A phenylalanine in a loop of the target, followed by a proline and two acidic residues, marked one edge of the binding site, opposite a helix bearing lysines and a glutamate. The target was a helix-turn-helix protein from Bacteroidota, and the binder was a 65-residue miniprotein that faced it with its first and third helices.

Target sequence: MAAKEKLKADLKVLSENLKSLRKQALIKIKGIEGYLGVDGGHYRKYEYSDNEITPNVNTLSRLSKFYGVTLDDLIKKRNLALGSDLTDLESFKKKYSAFPEYFMDSLSVPDFIRLKVFPLSEMESGLKVSEIIDLFPDEAINSKSLSRELSRMVNKGKLGRKDSSGKGSVYIYNLKESVDR

Starting binder sequence: MSDDENDPGATHHERWLLRRIRWIGYGLESDIARRNPRIRAKYLRRLARTRAAFRRAAALRRARQ

Backbone model:
Amino acid sequence: MAAKEKLKADLKVLSENLKSLRKQALIKIKGIEGYLGVDGGHYRKYEYSDNEITPNVNTLSRLSKFYGVTLDDLIKKRNLALGSDLTDLESFKKKYSAFPEYFMDSLSVPDFIRLKVFPLSEMESGLKVSEIIDLFPDEAINSKSLSRELSRMVNKGKLGRKDSSGKGSVYIYNLKESVDR
Amino acid sequence: MSDDENDPGATHHERWLLRRIRWIGYGLESDIARRNPRIRAKYLRRLARTRAAFRRAAALRRARQ
């Protein structure tokens, strides 16, 4: 019983890491399927933790090398970032640069928030929309889109929101303690 | 740019920005960007913005040291 629950938790970490690393690399699902030589949605199932479907050891080894991480970290480490040795990923991006269906131009606003904003230590006390934009001038984020998505995350219980003593004109958004996994 | 890639003090955000610079470069070399001036201009703007962000982040880090 406890071993089965630990395996489910490990598979959730793996699925979340595969999804997160692919998005950090700005690669669409079709791109990673092209890299692996699979089709028909086989790869997508690995990113859905509810499916409990795991890549075989060969596929996991290829993905860990592609993202520059160890196989152990891929299974165990939360908030895993792209590694330092990205030889295979860089070769893939160079070789297939003419395939726009393989690559994202930028992160979506929800993914930007989860991957770039949530890890900021400043989110414990909170940040305004303008402060978030100023931290990431490279992203060219539309403030209205950011505000809308942050509000959606507040409504879903993923974030807290404080009125900065005004009449609803300036909000501060903060992480809720230990609720988001 | 090559010196920046070898900076062992670079933060995670700085390394991410350097990766983005390289990846935008691959897009600029694509047939689509070579044939379409509007797409090429879009990538050049993104490249310039990403380079400026990197220089700002690196300068702020070094000023703290």
């Amino acid at each position: 019983m406890a071993a089965k629950e630990k395996l489910k938790a490990d598979l959730k970490v793996l699925s979340e890491n595969l999804k997160s690393l692919r998005k950090q690399a700005l690669i669409k699902i079709k791109g990673i399927e092209g890299y692996l030589g699979v089709d028909g949605g086989h790869y997508r199932k690995y990113e859905y933790s509810d499916n409990e479907i795991t890549p075989n050891v060969n596929t996991l080894s290829r993905l860990s090398k592609f993202y520059g991480v160890t196989l152990d970290d891929l299974i165990k480490k939360r908030n895993l970032a792209l590694g330092s040795d990205l030889t295979d990923l860089e070769s893939f991006k160079k070789k297939y640069s003419a395939f726009p269906e393989y690559f994202m131009d930028s992160l979506s606003v929800p993914d930007f928030i989860r991957l770039k904003v949530f890890p900021l230590s400043e989110m414990e006390s909170g940040l305004k929309v303008s402060e978030i934009i100023d931290l990431f001038p490279d992203e060219a984020i539309n403030s209205k889109s950011l505000s809308r998505e942050l509000s959606r995350m507040v409504n879903k219980g993923k974030l807290g929101r404080k009125d900065s003593s005004g009449k609803g004109s300036v909000y501060i958004y903060n992480l809720k303690e230990s609720v988001d996994r | 740019m090559s010196d920046d890639e070898n900076d062992p003090g670079a933060t995670h955000h700085e390394r991410w920005l350097l990766r983005r610079i390289r990846w935008i470069g691959y897009g600029l070399e694509s047939d689509i960007a070579r044939r379409n001036p509007r797409i090429r201009a879009k990538y050049l703007r993104r490249l310039a913005r990403t380079r400026a962000a990197f220089r700002r982040a690196a300068a702020l880090r070094r000023a703290r040291q």

All structures and binding outcomes described here were computed, not measured. Each step was made on the baseline, the best design up to that point, and compared with it. Substituted residues always belonged to the binder, and their contact partners to the target.

## Step 1: Positions 23, 30 and 53

Trp23 to Asp, Ser30 to Thr and Ala53 to Leu were made together. Trp23, in helix 1, had lain against the target's Ala25, Leu26, Leu89 and Lys93 and hydrogen-bonded to Glu90. Ser30, in a loop, had touched Ser97 and Ala98, and Ala53, in helix 3, had touched Pro137 and Asp138. The predictions suggested much poorer binding, and no reliable complex emerged. Replacing a broad ring with a carboxylate near Glu90 was a plausible, though unisolated, cause.

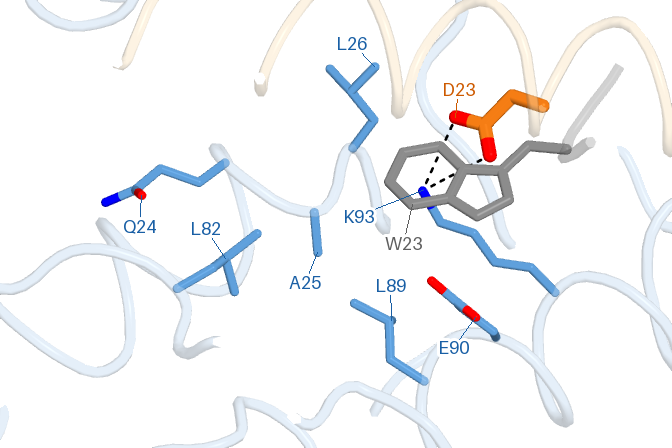
Trp23 to Asp, with the old side chain in gray, the new one in orange and target residues, including Leu26, Glu90 and Lys93, in blue. The close-ups each come from a single predicted structure, whose polar contacts are dashed; the text follows the consensus of the predictions, so the two can differ.

## Step 2: Positions 19, 22, 49 and 53

Arg19 to Lys, Arg22 to Gln, Arg49 to Glu and Ala53 to Met altered both helices. Arg19 had contacted the target's Leu86 and Gly83 backbone, Arg22 had formed a salt bridge with Glu90, and Arg49 had contacted Ala140 and the Asp138 backbone. The predicted effect was strongly unfavorable, and the binder could not be placed with confidence. Losing positive charge opposite acidic residues may have contributed.

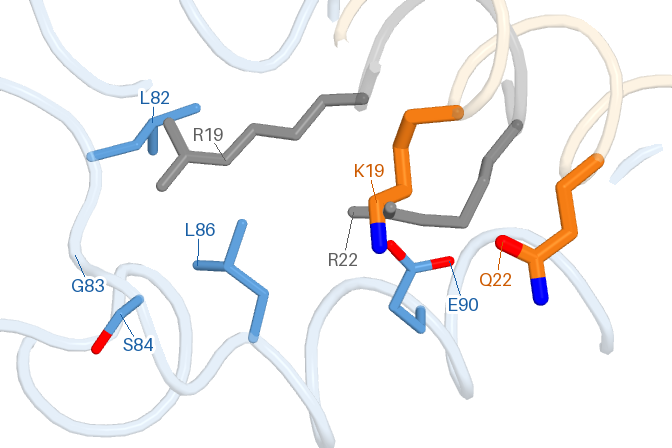
Arg19 to Lys and Arg22 to Gln, near the target's Gly83, Leu86 and Glu90.

## Step 3: Positions 20, 30, 49 and 53

This step combined Arg20 to Met, Ser30 to Leu, Arg49 to Thr and Ala53 to Ile. Arg20 had rested on the target's Leu26 and hydrogen-bonded to the Asp105 backbone, while the other three held the contacts already described. Predicted affinity was severely compromised, with no dependable binding mode. Removing two arginines and enlarging two small residues could each have been responsible.

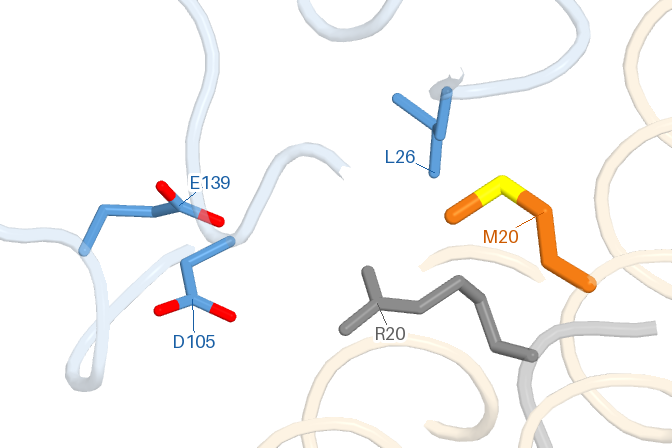
Arg20 to Met, near the target's Leu26, Asp105 and Glu139.

## Step 4: Position 53

Ala53 to Thr was tested alone, opposite the target's Pro137 and Asp138. The model suggested essentially unchanged binding, and alanine was kept. Threonine retained both contacts and added a hydrogen bond to the Asp138 backbone, whose benefit may have been offset by the cost of displacing water.

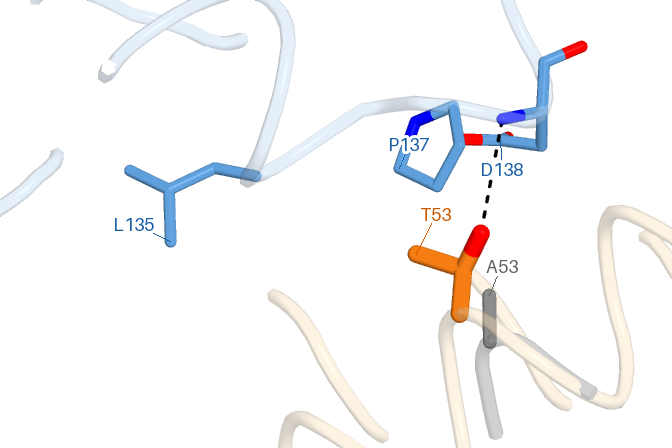
Ala53 to Thr, beside the target's Pro137 and Asp138.

## Step 5: Position 43

Tyr43 to Ser changed a helix 3 residue that had no stable contact with the target. The computed verdict was favorable, and the variant became the baseline. Serine made no lasting contact either, so the contacts did not explain the gain.

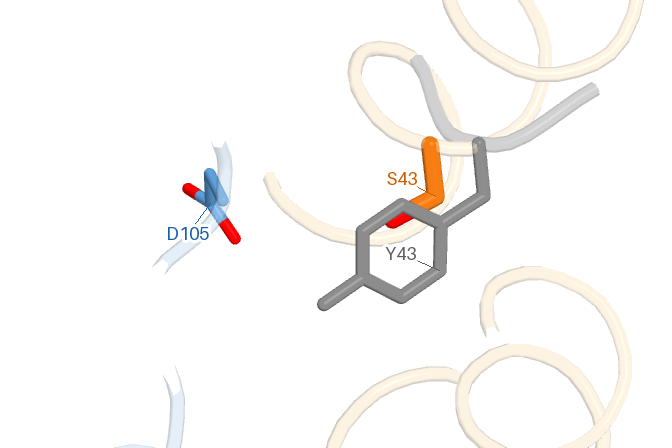
Tyr43 to Ser, with the target's Asp105.

## Step 6: Positions 13, 23 and 26

His13 to Tyr, Trp23 to Arg and Tyr26 to Ala all fell in helix 1. His13 had touched the target's Phe136, and Trp23 the patch around Leu26 and Lys93. Tyr26 had lain along Lys93 and Lys94, with hydrogen bonds to Glu90 and, through backbone, Ser97. Expected affinity fell sharply, and no credible complex was found. Losing two neighboring aromatic rings probably removed much of the buried surface.

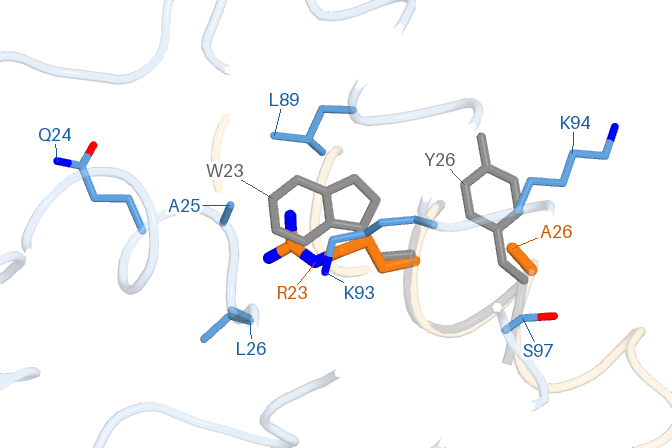
Trp23 to Arg and Tyr26 to Ala, laid onto the earlier design's pose, near the target's Leu26, Lys93 and Lys94.

## Step 7: Positions 12, 24, 27 and 60

His12 to Phe, Ile24 to Phe, Gly27 to Lys and Leu60 to Arg were introduced together. Gly27 had grazed the target's Ser97, and the others had made no persistent contact. The predictions pointed to better binding, and all four were carried forward.

The binder shifted on the target. Phe12 packed against Lys116 and Pro119, and Phe24 against Asp138, while Lys27 and Arg60 only brushed Ser97 and Leu135, respectively. His13 gained Leu120 and Leu135, including a hydrogen bond to the latter's backbone, whereas Leu17 and Arg19 lost contacts. The two new rings plausibly extended the interface, but no substitution could be credited individually.

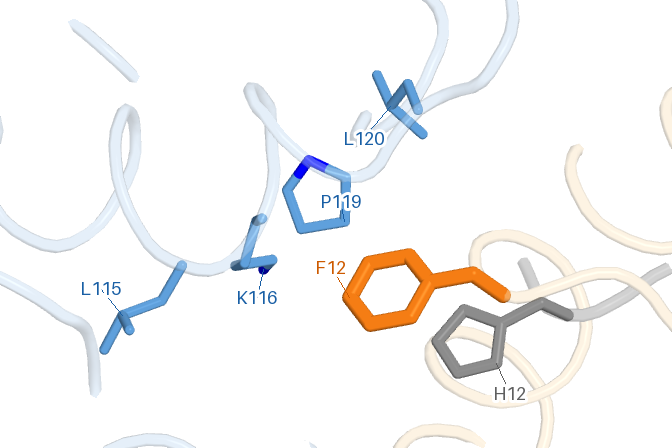
His12 to Phe, near the target's Lys116, Pro119 and Leu120.

## Step 8: Positions 16, 30 and 43

Trp16 to Glu and Ser30 to Thr were combined with Ser43 to Tyr, a reversal of step 5. Trp16 had packed against the target's Gln24, Leu26 and Lys116, Ser30 had only skimmed Ser97 and Ala98, and Ser43 had no regular partner. The predicted effect was favorable, and this design became the baseline.

Glu16 formed a salt bridge with Lys116, Thr30 settled against Ser97 and Ala98, and Tyr43 remained out of steady contact. Phe12 also reached Leu120, and Arg20 left Leu26 and gained Phe136. Charge pairing and closer loop packing may both have helped, although their contributions were not separated.

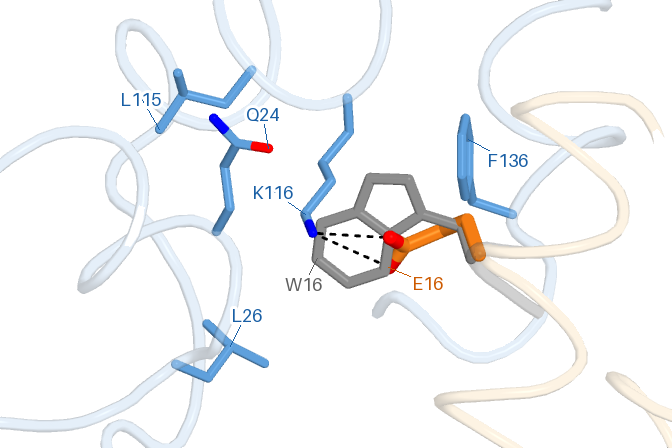
Trp16 to Glu, near the target's Gln24, Leu26 and Lys116.

## Step 9: Positions 12, 24 and 27

Phe12 to Gln was paired with two reversions, Phe24 to Ile and Lys27 to Gly. Phe12 had covered the target's Lys116, Pro119 and Leu120, Phe24 had met Asp138, and Lys27 by now lay against Ser97 and hydrogen-bonded to its backbone. Predicted affinity was greatly compromised. Gln12 and Ile24 made no stable contacts, Gly27 scarcely reached Ser97, and His13 lost Leu135. This supported the value of the three replaced side chains as a group.

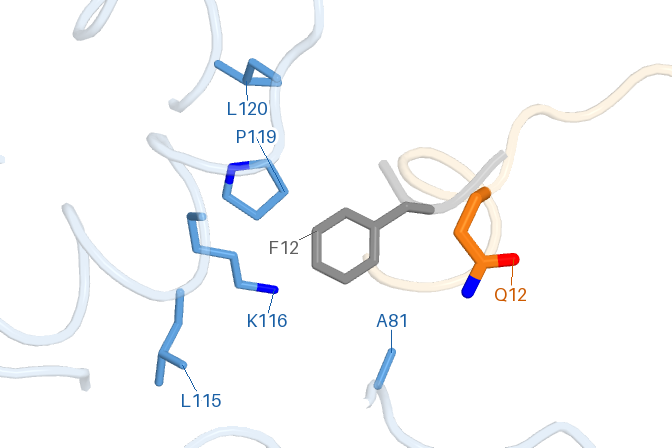
Phe12 to Gln, near the target's Lys116, Pro119 and Leu120.

## Step 10: Position 56

Arg56 to Met altered a helix 3 residue in marginal contact with the target's Asp134 and Pro137. The calculation suggested about the same binding, and the baseline stood. Methionine made no steady contact, implying that the arginine had contributed little.

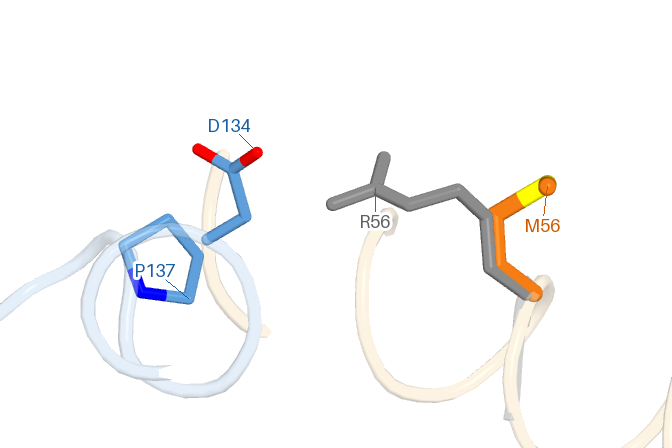
Arg56 to Met, with the target's Asp134 and Pro137.

## Step 11: Position 26

Tyr26 to Trp enlarged the ring that lay along the target's Lys93 and Lys94 and hydrogen-bonded to Glu90. The predicted effect was unfavorable. Tryptophan contacted Lys93, Ser97 and Phe103 and hydrogen-bonded to the Lys93 backbone, but lost Glu90 and Lys94. The binder's Arg22 also lost its salt bridge to Glu90. Aromatic bulk alone apparently could not replace tyrosine's shape and hydroxyl.

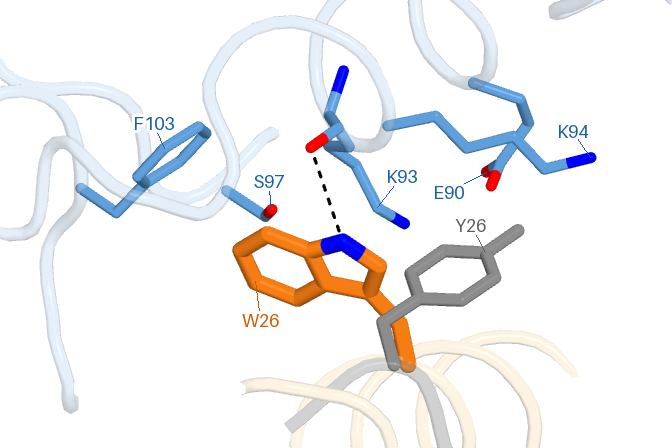
Tyr26 to Trp, among the target's Glu90, Lys93, Lys94, Ser97 and Phe103.

## Step 12: Position 50

Thr50 to Lys lengthened a helix 3 residue that had just reached the target's Asp138. Expected affinity was reduced. Lysine formed salt bridges with Asp138 and Glu139 but came near the like-charged Lys116, while Phe12 lost Leu120 and Arg20 lost Phe136. The new ion pairs seemed to come at the expense of helix 1 packing.

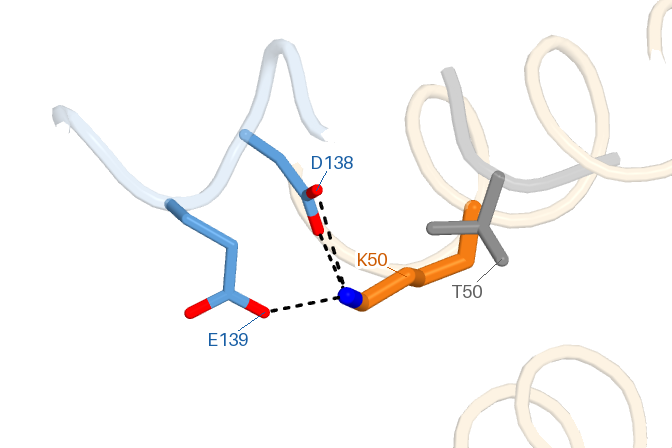
Thr50 to Lys, beside the target's Asp138 and Glu139.

## Step 13: Position 50 with arginine

Thr50 to Arg placed a different cation at the same lightly touching position. The model suggested poorer binding. Arginine bridged Asp138 and Glu139 without a close approach to Lys116, yet Phe12 again lost Leu120, and Arg20 lost its packing against Phe136 and Asp138. The likelier shared explanation was therefore competition with the binder's Arg20, which already engaged this acidic pair.

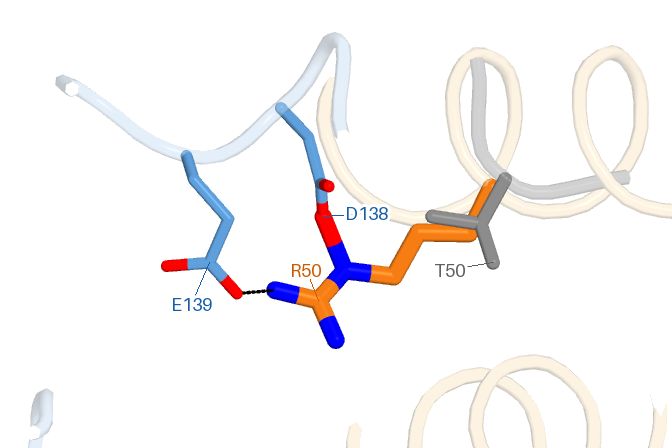
Thr50 to Arg, beside the target's Asp138 and Glu139.

## Step 14: Positions 20, 27, 49 and 60

This step comprised Arg20 to Ala, Lys27 to Ile, Arg49 to Tyr and Arg60 to Ile. Arg20 had lain on the target's Phe136 and formed salt bridges with Asp138 and Glu139. Lys27 had held Ser97, Arg49 had touched Pro137, and Arg60 had no steady partner. The computed verdict was unfavorable. Ala20 and Ile60 had no lasting contacts and Ile27 only grazed Ser97, although Tyr49 covered Pro137 and Asp138. Losing the Arg20 salt bridges was a likely contributor.

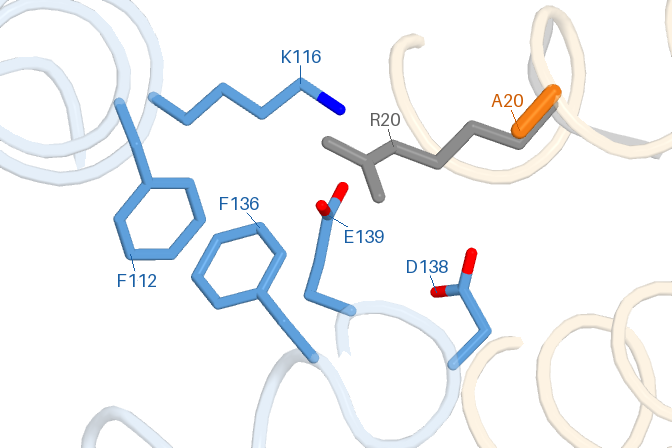
Arg20 to Ala, near the target's Phe136, Asp138 and Glu139.

## Step 15: Position 26 with aspartate

Tyr26 to Asp replaced the ring that spanned the target's Glu90, Lys93 and Lys94. Predicted affinity was severely compromised, and no reliable complex remained. Despite the nearby lysines, a short carboxylate presumably could not cover their aliphatic stems, and it may have repelled Glu90.

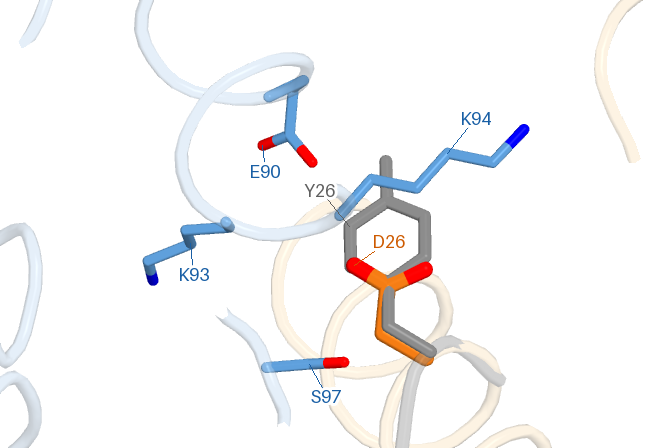
Tyr26 to Asp, laid onto the earlier design's pose, near the target's Glu90, Lys93 and Lys94.

## Step 16: Positions 20, 23, 46 and 49

Arg20 to Lys, Trp23 to Gln, Arg46 to His and Arg49 to Trp were made together. Arg20 and Arg46 had both formed salt bridges with the target's Asp138, Trp23 now rested on Lys93, Ser97 and Phe103, and Arg49 on Pro137. The predictions suggested far poorer binding.

The binder moved, and Phe12 lost all three partners. Lys20 still bridged Asp138 and Glu139 but no longer covered Phe136. Gln23 hydrogen-bonded to Lys93 and the Met104 backbone, His46 turned to Asp105, and Trp49 to Ala140. The new polar contacts apparently did not compensate for the lost packing.

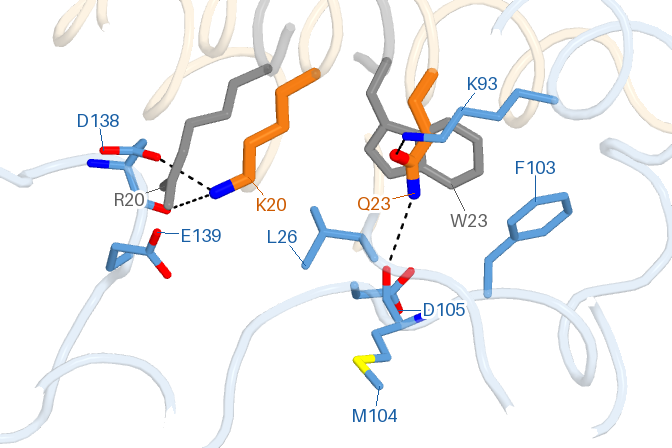
Arg20 to Lys and Trp23 to Gln, near the target's Lys93, Phe103, Asp138 and Glu139.

## Step 17: Positions 17, 19 and 27

Leu17 to Ala, Arg19 to Trp and Lys27 to Tyr changed helix 1. Leu17 had brushed the target's Leu135, Arg19 had lain on Leu82 and Leu86 near the like-charged Lys116, and Lys27 had held Ser97. The predicted effect was strongly unfavorable, with no convincing placement of the binder. Rigid rings may have fitted poorly where flexible chains had lain, but the cause was unresolved.

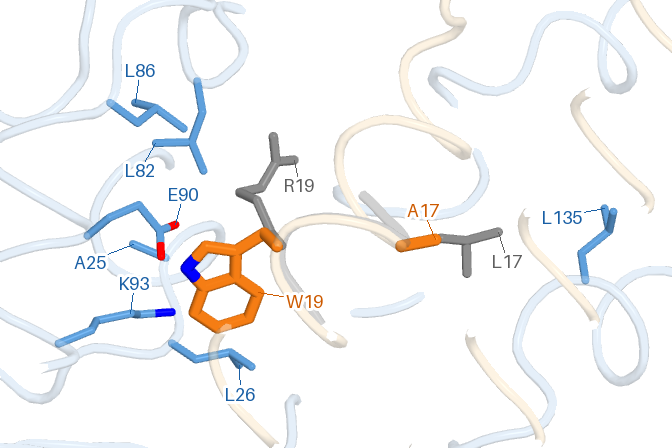
Arg19 to Trp and Leu17 to Ala, laid onto the earlier design's pose, near the target's Leu82, Leu86 and Leu135.

## The resulting design

The best design was that of step 8, with a confidently modelled interface and far better predicted binding than the start. It carried His12 to Phe, Trp16 to Glu, Ile24 to Phe, Gly27 to Lys, Ser30 to Thr and Leu60 to Arg.

Final binder sequence: MSDDENDPGATFHERELLRRIRWFGYKLETDIARRNPRIRAKYLRRLARTRAAFRRAAARRRARQ

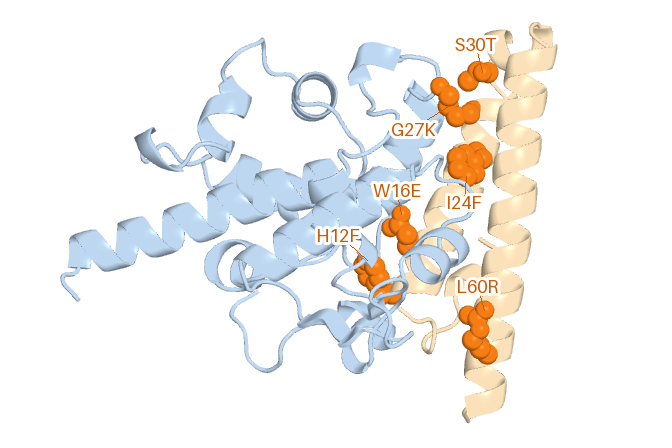
The whole final complex, with the target in pale blue, the binder in pale orange and side chains that differ from the start as orange spheres.

The predictions favored an interface carried mainly by helix 1. The clearest preference was for the binder's Tyr26, with its ring along the target's Lys93 and Lys94 and a hydrogen bond to Glu90. Evidence from combined substitutions also favored large aromatic residues at binder positions 12, 23 and 24, facing the target's Pro119 and Leu120, Lys93 and Phe103, and Asp138, respectively. His13 packed against Leu135 and Phe136, while Lys27 and Thr30 covered Ser97.

Complementary charges accompanied this packing: the binder's Glu16 opposite Lys116, Arg22 opposite Glu90, and Arg20 and Arg46 at the acidic loop containing Asp138. Positions 53 and 56 tolerated the single substitutions tried. The predictions argued against tryptophan or aspartate at position 26, a long cation at position 50 and, less directly, polar replacements for Phe12 or Trp23. Overall, they favored preserving the packing of helix 1 over adding salt bridges that disturbed it.